Minibinder variants against a Streptomyces RelE/ParE family toxin

The target is a type II toxin-antitoxin system RelE/ParE family toxin from Streptomyces.

Target sequence: MSRRRLQYAPPADQARDAMETALRTRFDAGMRRLADDPYGHGSAAIDKDRERREATVAGVVIRYYVSESVLTVTVVRIVYF

Starting binder: EPNWEELSEKEKEEASIMLAFVMFLISLIESGHMPAPPKLLELAEKAKEELLNVKSFKEFKKVRKEFREQLRKEAEKEQ

Here is the predicted structure of the unmutated complex.
């Protein structure tokens, strides 16, 4: 389904690993959808840089980078609410 | 490992985003998960070295801009 590779920087990877199983399952499903449409509803550019984005996935705020040149989504930070 | 003592906390966050992208791009190429011409790996490694050594946010923005442009040009050659 997703054409973009999804990857996590170490702090974001650690935060993801710390989620309860039910939350992580919903989060991962939402992230697959985000990778298919990383500029879609609920996503906003940071500092007017289209490639630097912030979005909420399964109630969790993330900051991520999108490269269309190499078709990647890189999650840099996961912030719980 | 980065030597970003002169950057503000917000500026370090921006630099860390680009560095994370570059490091993971290198990892994808080296592991074989992303087939890529040798030039792409060379560009990513150069960007990593430059990012680790930026002394100001102005230098960072110049490195980021140049790298993004070079990456786009390489991607267009494969189309």
């Amino acid at each position: 389904m997703s054409r973009r590779r999804l990857q996590y920087a170490p702090p974001a990877d650690q935060a993801r690993d710390a989620m309860e199983t039910a939350l992580r399952t919903r989060f991962d499903a939402g992230m697959r959808r985000l990778a298919d449409d990383p500029y879609g509803h609920g996503s906003a550019a940071i500092d007017k840089d289209r490639e630097r984005r912030e979005a909420t996935v399964a109630g969790v705020v993330i900051r991520y980078y999108v490269s269309e040149s190499v078709l990647t989504v890189t999650v840099v930070r996961i912030v719980y609410f | 490992e980065p030597n970003w003592e002169e950057l503000s906390e917000k500026e370090k966050e921006e630099a860390s985003i680009m560095l994370a992208f570059v490091m993971f791009l290198i990892s994808l190429i080296e592991s074989g998960h992303m087939p890529a011409p040798p030039k792409l790996l060379e560009l990513a490694e150069k960007a990593k070295e430059e990012l680790l050594n930026v002394k100001s946010f102005k230098e960072f923005k110049k490195v980021r801009k140049e790298f993004r442009e070079q990456l786009r040009k390489e991607a267009e050659k494969e189309q």

All structures and binding changes here are computational predictions, not measurements.

Variant 1. For binding to the target, I17D is predicted to be highly beneficial relative to the starting binder. On binder helix 1, I17 rests against target Y65 and V76. Aspartate keeps both contacts and adds salt bridges to target R52, R63 and R77, while binder E13 gives up its bridge to R77. The gain probably comes from placing a negative charge within reach of this arginine cluster. I17D is carried forward as the reference, the design on which further swaps are made and judged.

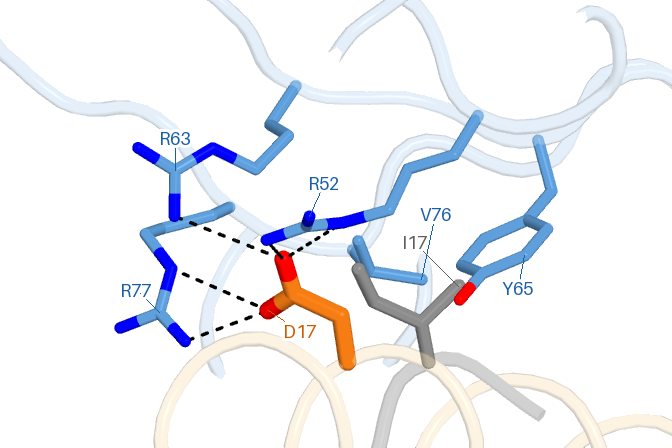
I17D beside target R52, R63, Y65, V76 and R77, with the old side chain gray, the new one orange and target residues blue. Each close-up shows one of several predicted models, with close polar atoms joined by dashes; the discussion ignores those that don't recur across predictions.

Variant 2. With D17W, modelled engagement of the target wanes sharply. Tryptophan lies against target R52, R63, Y64, Y65 and V76, but the aspartate's salt bridges are gone and the binder docks differently. A large neutral ring appears to be a poor substitute for charge here. The reference keeps D17.

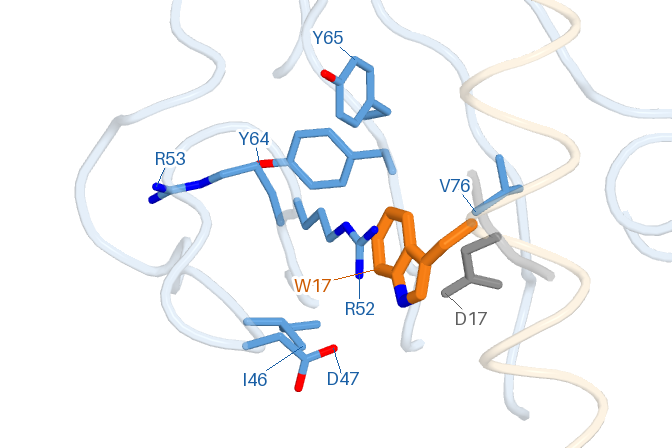
D17W among target residues including R52, Y64, Y65 and V76.

Variant 3. In the computational screen, E14L is predicted to weaken binding greatly. E14, on binder helix 1, forms a salt bridge with target R52 while lying close to the like charges of target D47 and D49. Leucine still touches R52 but carries no charge, which suggests that the bridge is worth more than relief from the nearby acids. E14 stays.

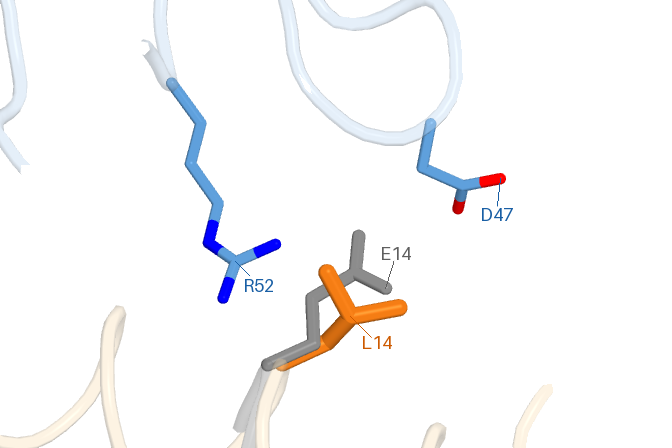
E14L beside target D47 and R52.

Variant 4. E13L/R68Q/R72P is expected to make a much looser binder than the reference. Before the swaps, binder E13 pairs with target R63, binder R68 pairs with target D49 and E51, and binder R72 only grazes target S69. The variant cannot be placed reliably on the target. Lost charge pairs and a proline within helix 3 are both plausible causes, but their effects cannot be separated. None of the swaps is kept.

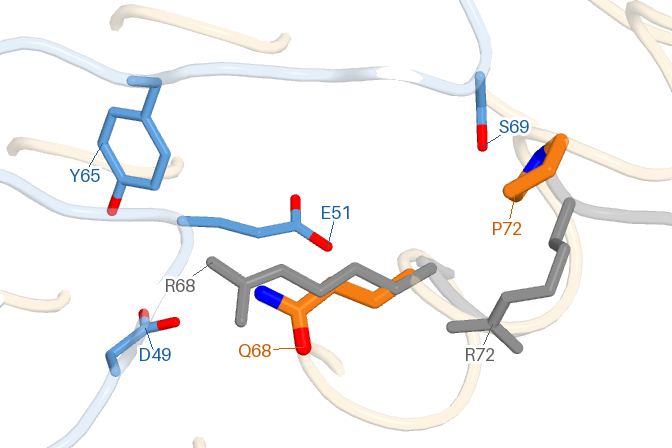
R68Q and R72P, laid onto the reference pose, near target D49, E51, Y65 and S69.

Variant 5. In silico, the affinity of A20I/F24K/M34R declines relative to the reference. The binder shifts to another pose. Its F24 had covered target Q7 through P10, whereas K24 pairs with target D49 and leans on Y65. Binder I20 reaches target R52 and Y65 as well as the V76 that alanine touched, and loop residue R34 loses the methionine's hold on target V70. No single swap can be blamed, and all are dropped.

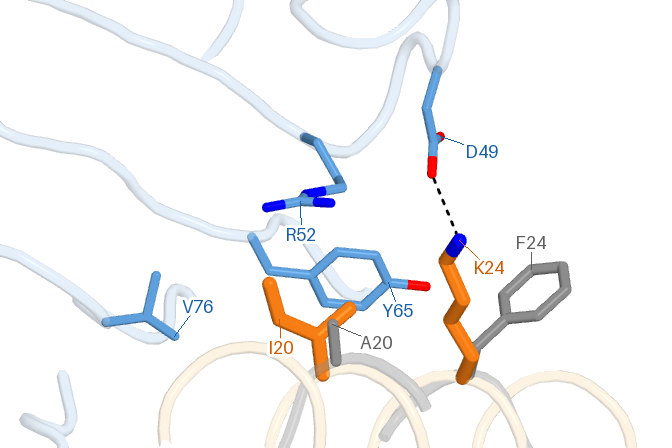
F24K and A20I, with the old binder laid onto the new pose, near target D49, R52, Y65 and V76.

Variant 6. Predicted affinity for R64M: a steep decline from the reference. R64, on binder helix 3, forms a salt bridge with target D49, while methionine merely brushes target Y65. The bridges from binder K10 to target D47 and from binder D17 to target R52 also disappear. A positive charge here may therefore steady the surrounding charge network. The swap is not kept.

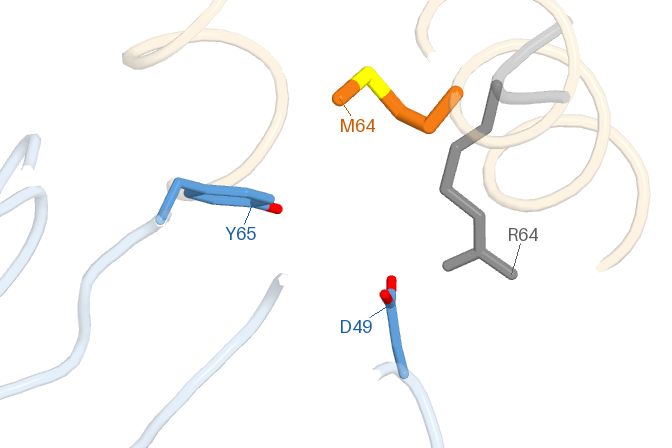
R64M beside target D49 and Y65.

Variant 7. For binding to the target, R68W is computed to be strongly detrimental. Binder R68 bridges target D49 and E51 and also lies against E51. With tryptophan, no dependable docking emerges, so there are no new contacts to read. Presumably a bulky, uncharged ring cannot serve this acidic patch. R68 stays.

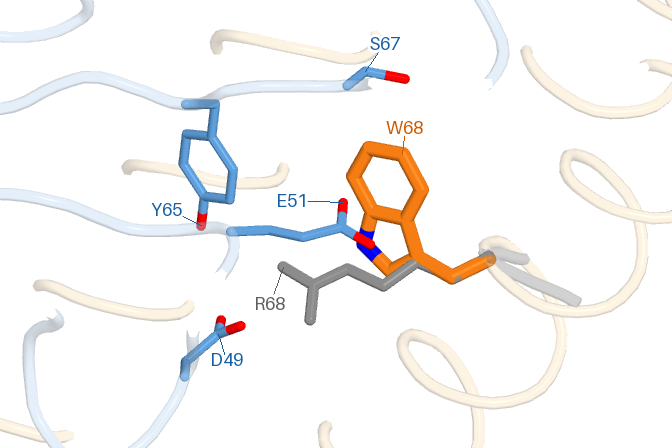
R68W, laid onto the reference pose, near target D49, E51, Y65 and S67.

Variant 8. With F21Y, predicted engagement of the target intensifies. On binder helix 1, F21 sits against target Y65, S67 and T74. Tyrosine keeps Y65 and T74, and binder L71 gains a contact with target V70. No hydrogen bond appears for the new hydroxyl, so the contacts do not fully explain the gain, though the ring may seat a little differently. The reference now carries I17D/F21Y.

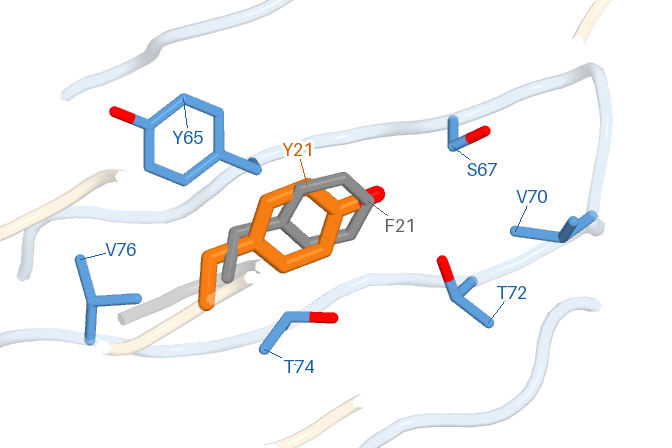
F21Y among target Y65, S67, V70, T72, T74 and V76.

Variant 9. The screen predicts that F24I/L40V/R64K strengthens binding. Binder F24 spans target Q7 through P10 and T74, whereas I24 touches only P10. On helix 2, V40 nearly loses the leucine's contact with target V70, and on helix 3, K64 preserves the bridge to target D49. Binder M34 gains packing against target R5 and T72. Smaller side chains may let its loop settle closer, but no one swap can take the credit. All three join the reference.

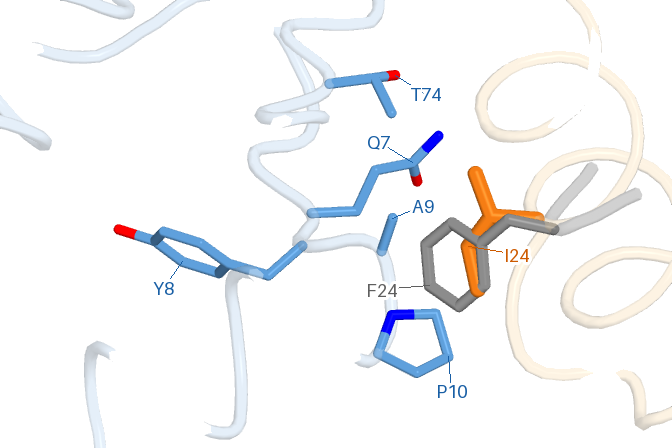
F24I beside target Q7, Y8, A9, P10 and T74.

Variant 10. K64I is expected to leave the binder far looser than the reference. Isoleucine finds no lasting partner in place of the lysine's bridge to target D49, and binder K10 again loses target D47. Contacts gained elsewhere, such as binder E13 with target R77, do not compensate. Together with R64M, this suggests that the position needs a positive charge. K64 stays.

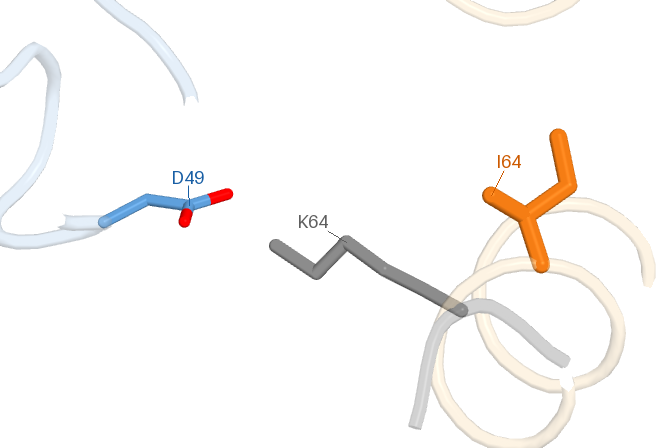
K64I beside target D49.

Variant 11. In silico, the affinity of Y21A falls far below that of the reference. Alanine removes the binder ring that lies on target Y65 and T74, and the variant has no well-defined placement. That ring probably acts as a packing anchor that a methyl group cannot replace. Y21 is retained.

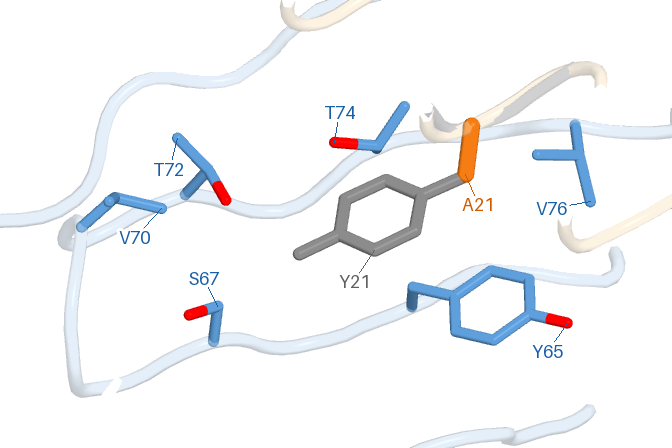
Y21A, laid onto the reference pose, near target residues including Y65, S67 and T74.

Variant 12. Predicted affinity for L71D: a decline from the reference. On binder helix 3, leucine's packing against target V70 is traded for a hydrogen bond to target S69. Binder D17 and M18 lose their contacts with target Y65, and binder K10 loses its salt bridge, although other helix 1 residues gain packing. The new hydrogen bond seems not to repay putting a charge beside a nonpolar valine. L71 stays.

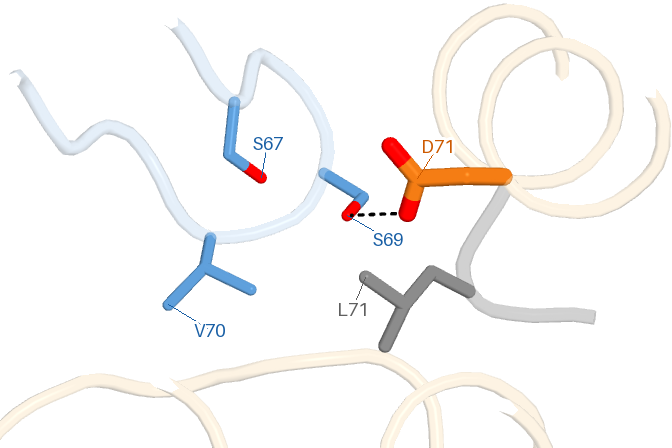
L71D beside target S67, S69 and V70.

Variant 13. For binding to the target, Y21Q is predicted to be severely detrimental. The tyrosine's contacts with target Y65 and T74 give way to an uncertain pose. Glutamine is longer than alanine and can form hydrogen bonds, yet it also fares badly. Since phenylalanine supports docking too, the flat aromatic face is probably what matters. The reference keeps Y21.

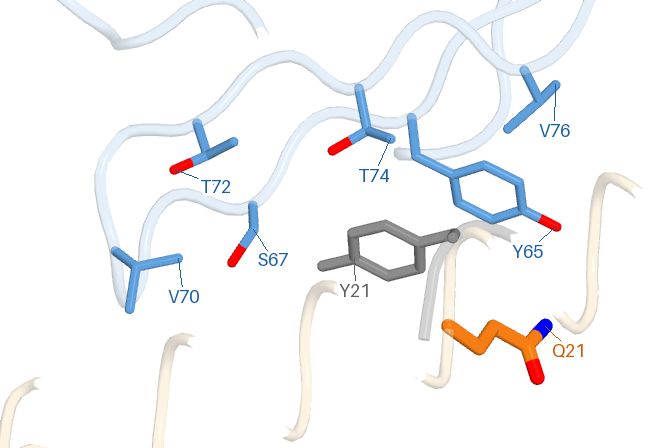
Y21Q among target Y65, S67, V70, T72, T74 and V76.

Variant 14. With R68N, modelled engagement of the target wanes. Arginine's bridges to target D49 and E51 vanish, and asparagine makes no persistent contact. Binder D17 also loses its packing against target Y65, and binder M18 trades its backbone hydrogen bond to that residue for packing. Asparagine appears to lack both the reach and the charge for the acidic patch. The swap is dropped.

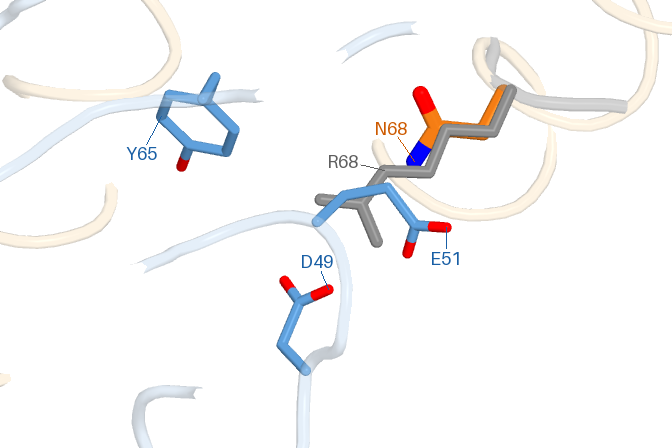
R68N beside target D49, E51 and Y65.

Variant 15. In the screen, R68K is predicted to weaken binding. Lysine reproduces the bridges to target D49 and E51 and the packing on E51, so its own contacts do not explain the loss. As with R68N, however, binder D17 and M18 lose their earlier contacts with target Y65, and binder M34 leaves target T72. Arginine's longer, broader end may hold a geometry that charge alone does not. R68 stays.

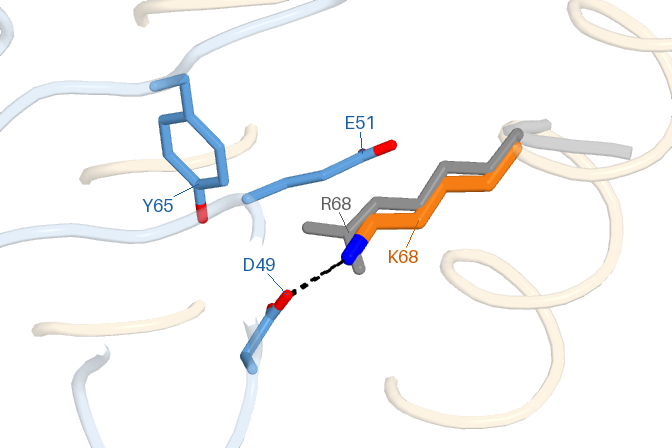
R68K beside target D49, E51 and Y65.

Variant 16. V40I is expected to make the binder neither appreciably tighter nor looser than the reference. Both side chains only skim target V70 from helix 2, so the extra carbon probably has little to act on at this edge of the interface. The reference keeps V40.

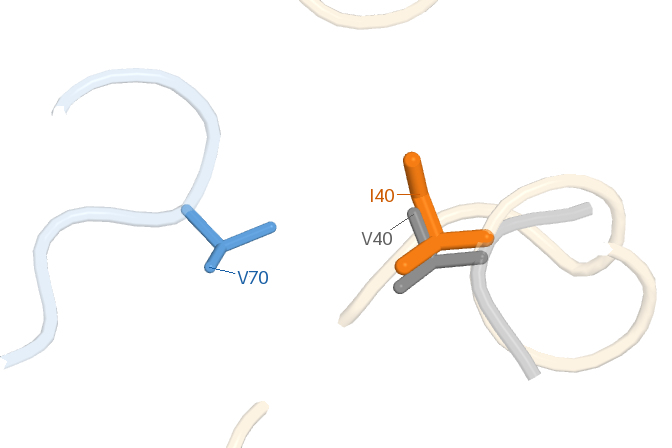
V40I beside target V70.

Variant 17. In silico, the affinity of E14D declines relative to the reference. Aspartate keeps the bridge and packing with target R52 and is no longer close to target D49, so the local contacts give no clear cause. Elsewhere, binder D17 leaves target Y65, binder M18 loses its backbone hydrogen bond there, and binder M34 leaves target T72. The shorter acid may shift helix 1 in reaching R52. E14 is retained.

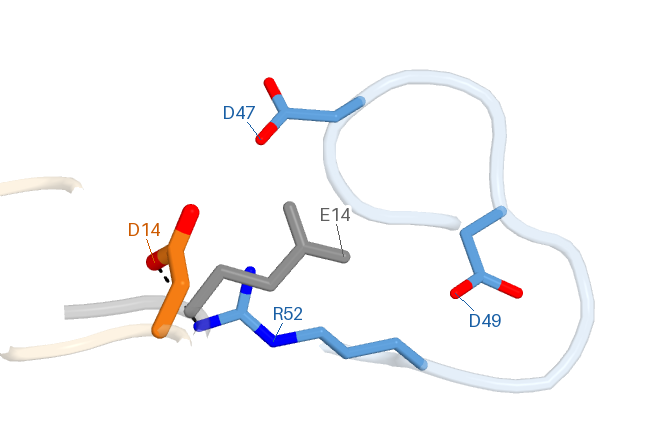
E14D beside target D47, D49 and R52.

Variant 18. Predicted affinity for D17M/Y21A/L25Q: a large drop from the reference. The swaps remove the binder's charge at target R52, R63 and R77, its ring on target Y65 and T74, and a leucine in marginal contact with target Q7, V70 and T72. No trustworthy pose results. Y21A alone already has this effect, so the shares of the other two are unknown. None is kept.

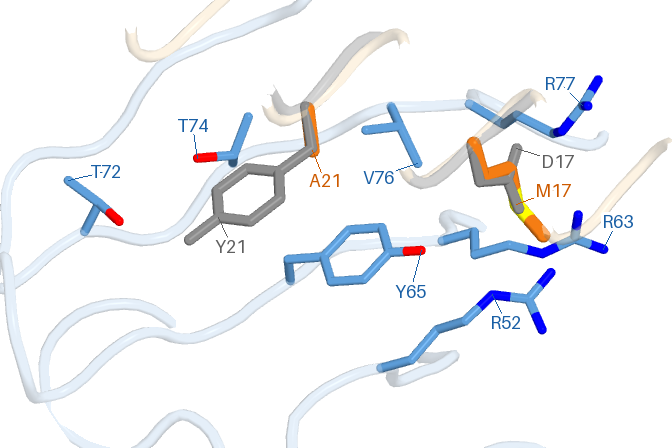
D17M and Y21A, laid onto the reference pose, near target residues including R52, R63, Y65, T74 and R77.

Variant 19. For binding to the target, M34Y is computed to be highly detrimental. Binder loop residue M34 nestles against target R5, V70 and T72. Tyrosine keeps R5 and V70 and adds a hydrogen bond to the V70 backbone, but loses T72. These changes hardly account for so large a loss, though a rigid ring may fit less well than flexible methionine. M34 stays.

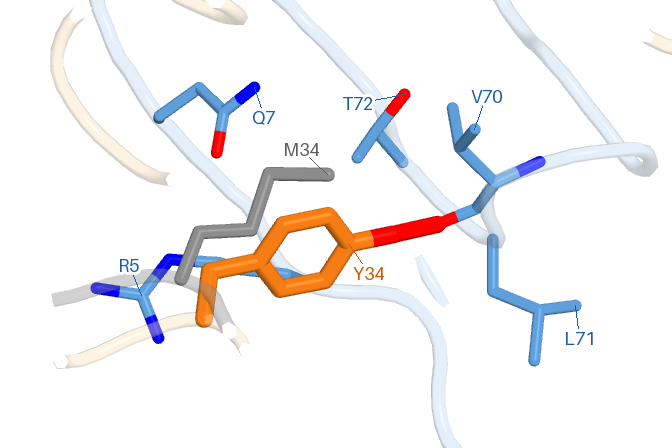
M34Y among target residues including R5, Q7, V70 and T72.

The best design overall is variant 9, which carries I17D/F21Y/F24I/L40V/R64K. It is predicted to bind far better than the starting binder, and its interface is modelled with confidence.

Final binder: EPNWEELSEKEKEEASDMLAYVMILISLIESGHMPAPPKVLELAEKAKEELLNVKSFKEFKKVKKEFREQLRKEAEKEQ

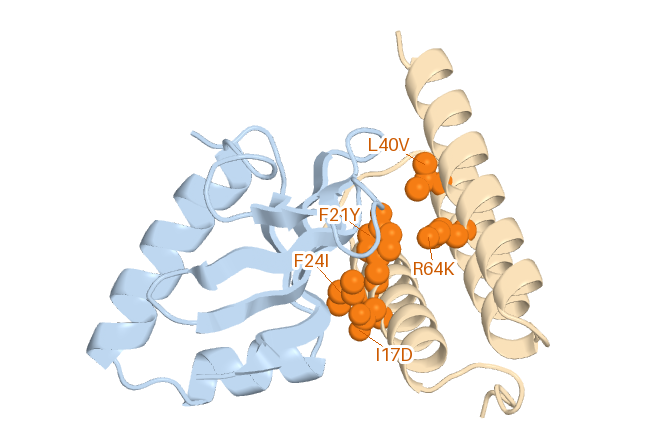
The whole final complex, with the target pale blue, the binder pale orange and side chains that differ from the start as orange spheres.

The predictions favor a binder that matches two neighboring charged patches on this target. Acids on helix 1 face the target's R52, R63 and R77: binder D17 reaches all three, E13 pairs with R63, and E14 pairs with R52, where glutamate does better than aspartate. Basic side chains face the target's acidic loop: binder K10 meets D47, lysine or arginine at position 64 meets D49, and position 68 meets D49 and E51, with arginine preferred over lysine.

Beside these charges, the predictions favor an aromatic ring at binder position 21, tyrosine ahead of phenylalanine, lying on target Y65 and T74. They also favor methionine at 34 and leucine at 71 around target V70. Isoleucine is accommodated at binder position 24, at least alongside L40V/R64K, and position 40 accepts valine or isoleucine about equally. The changes to avoid are uncharged side chains at binder positions 14, 17, 64 and 68, loss of the ring at 21, tyrosine at 34 and aspartate at 71, even when the replacement offers new packing or a hydrogen bond.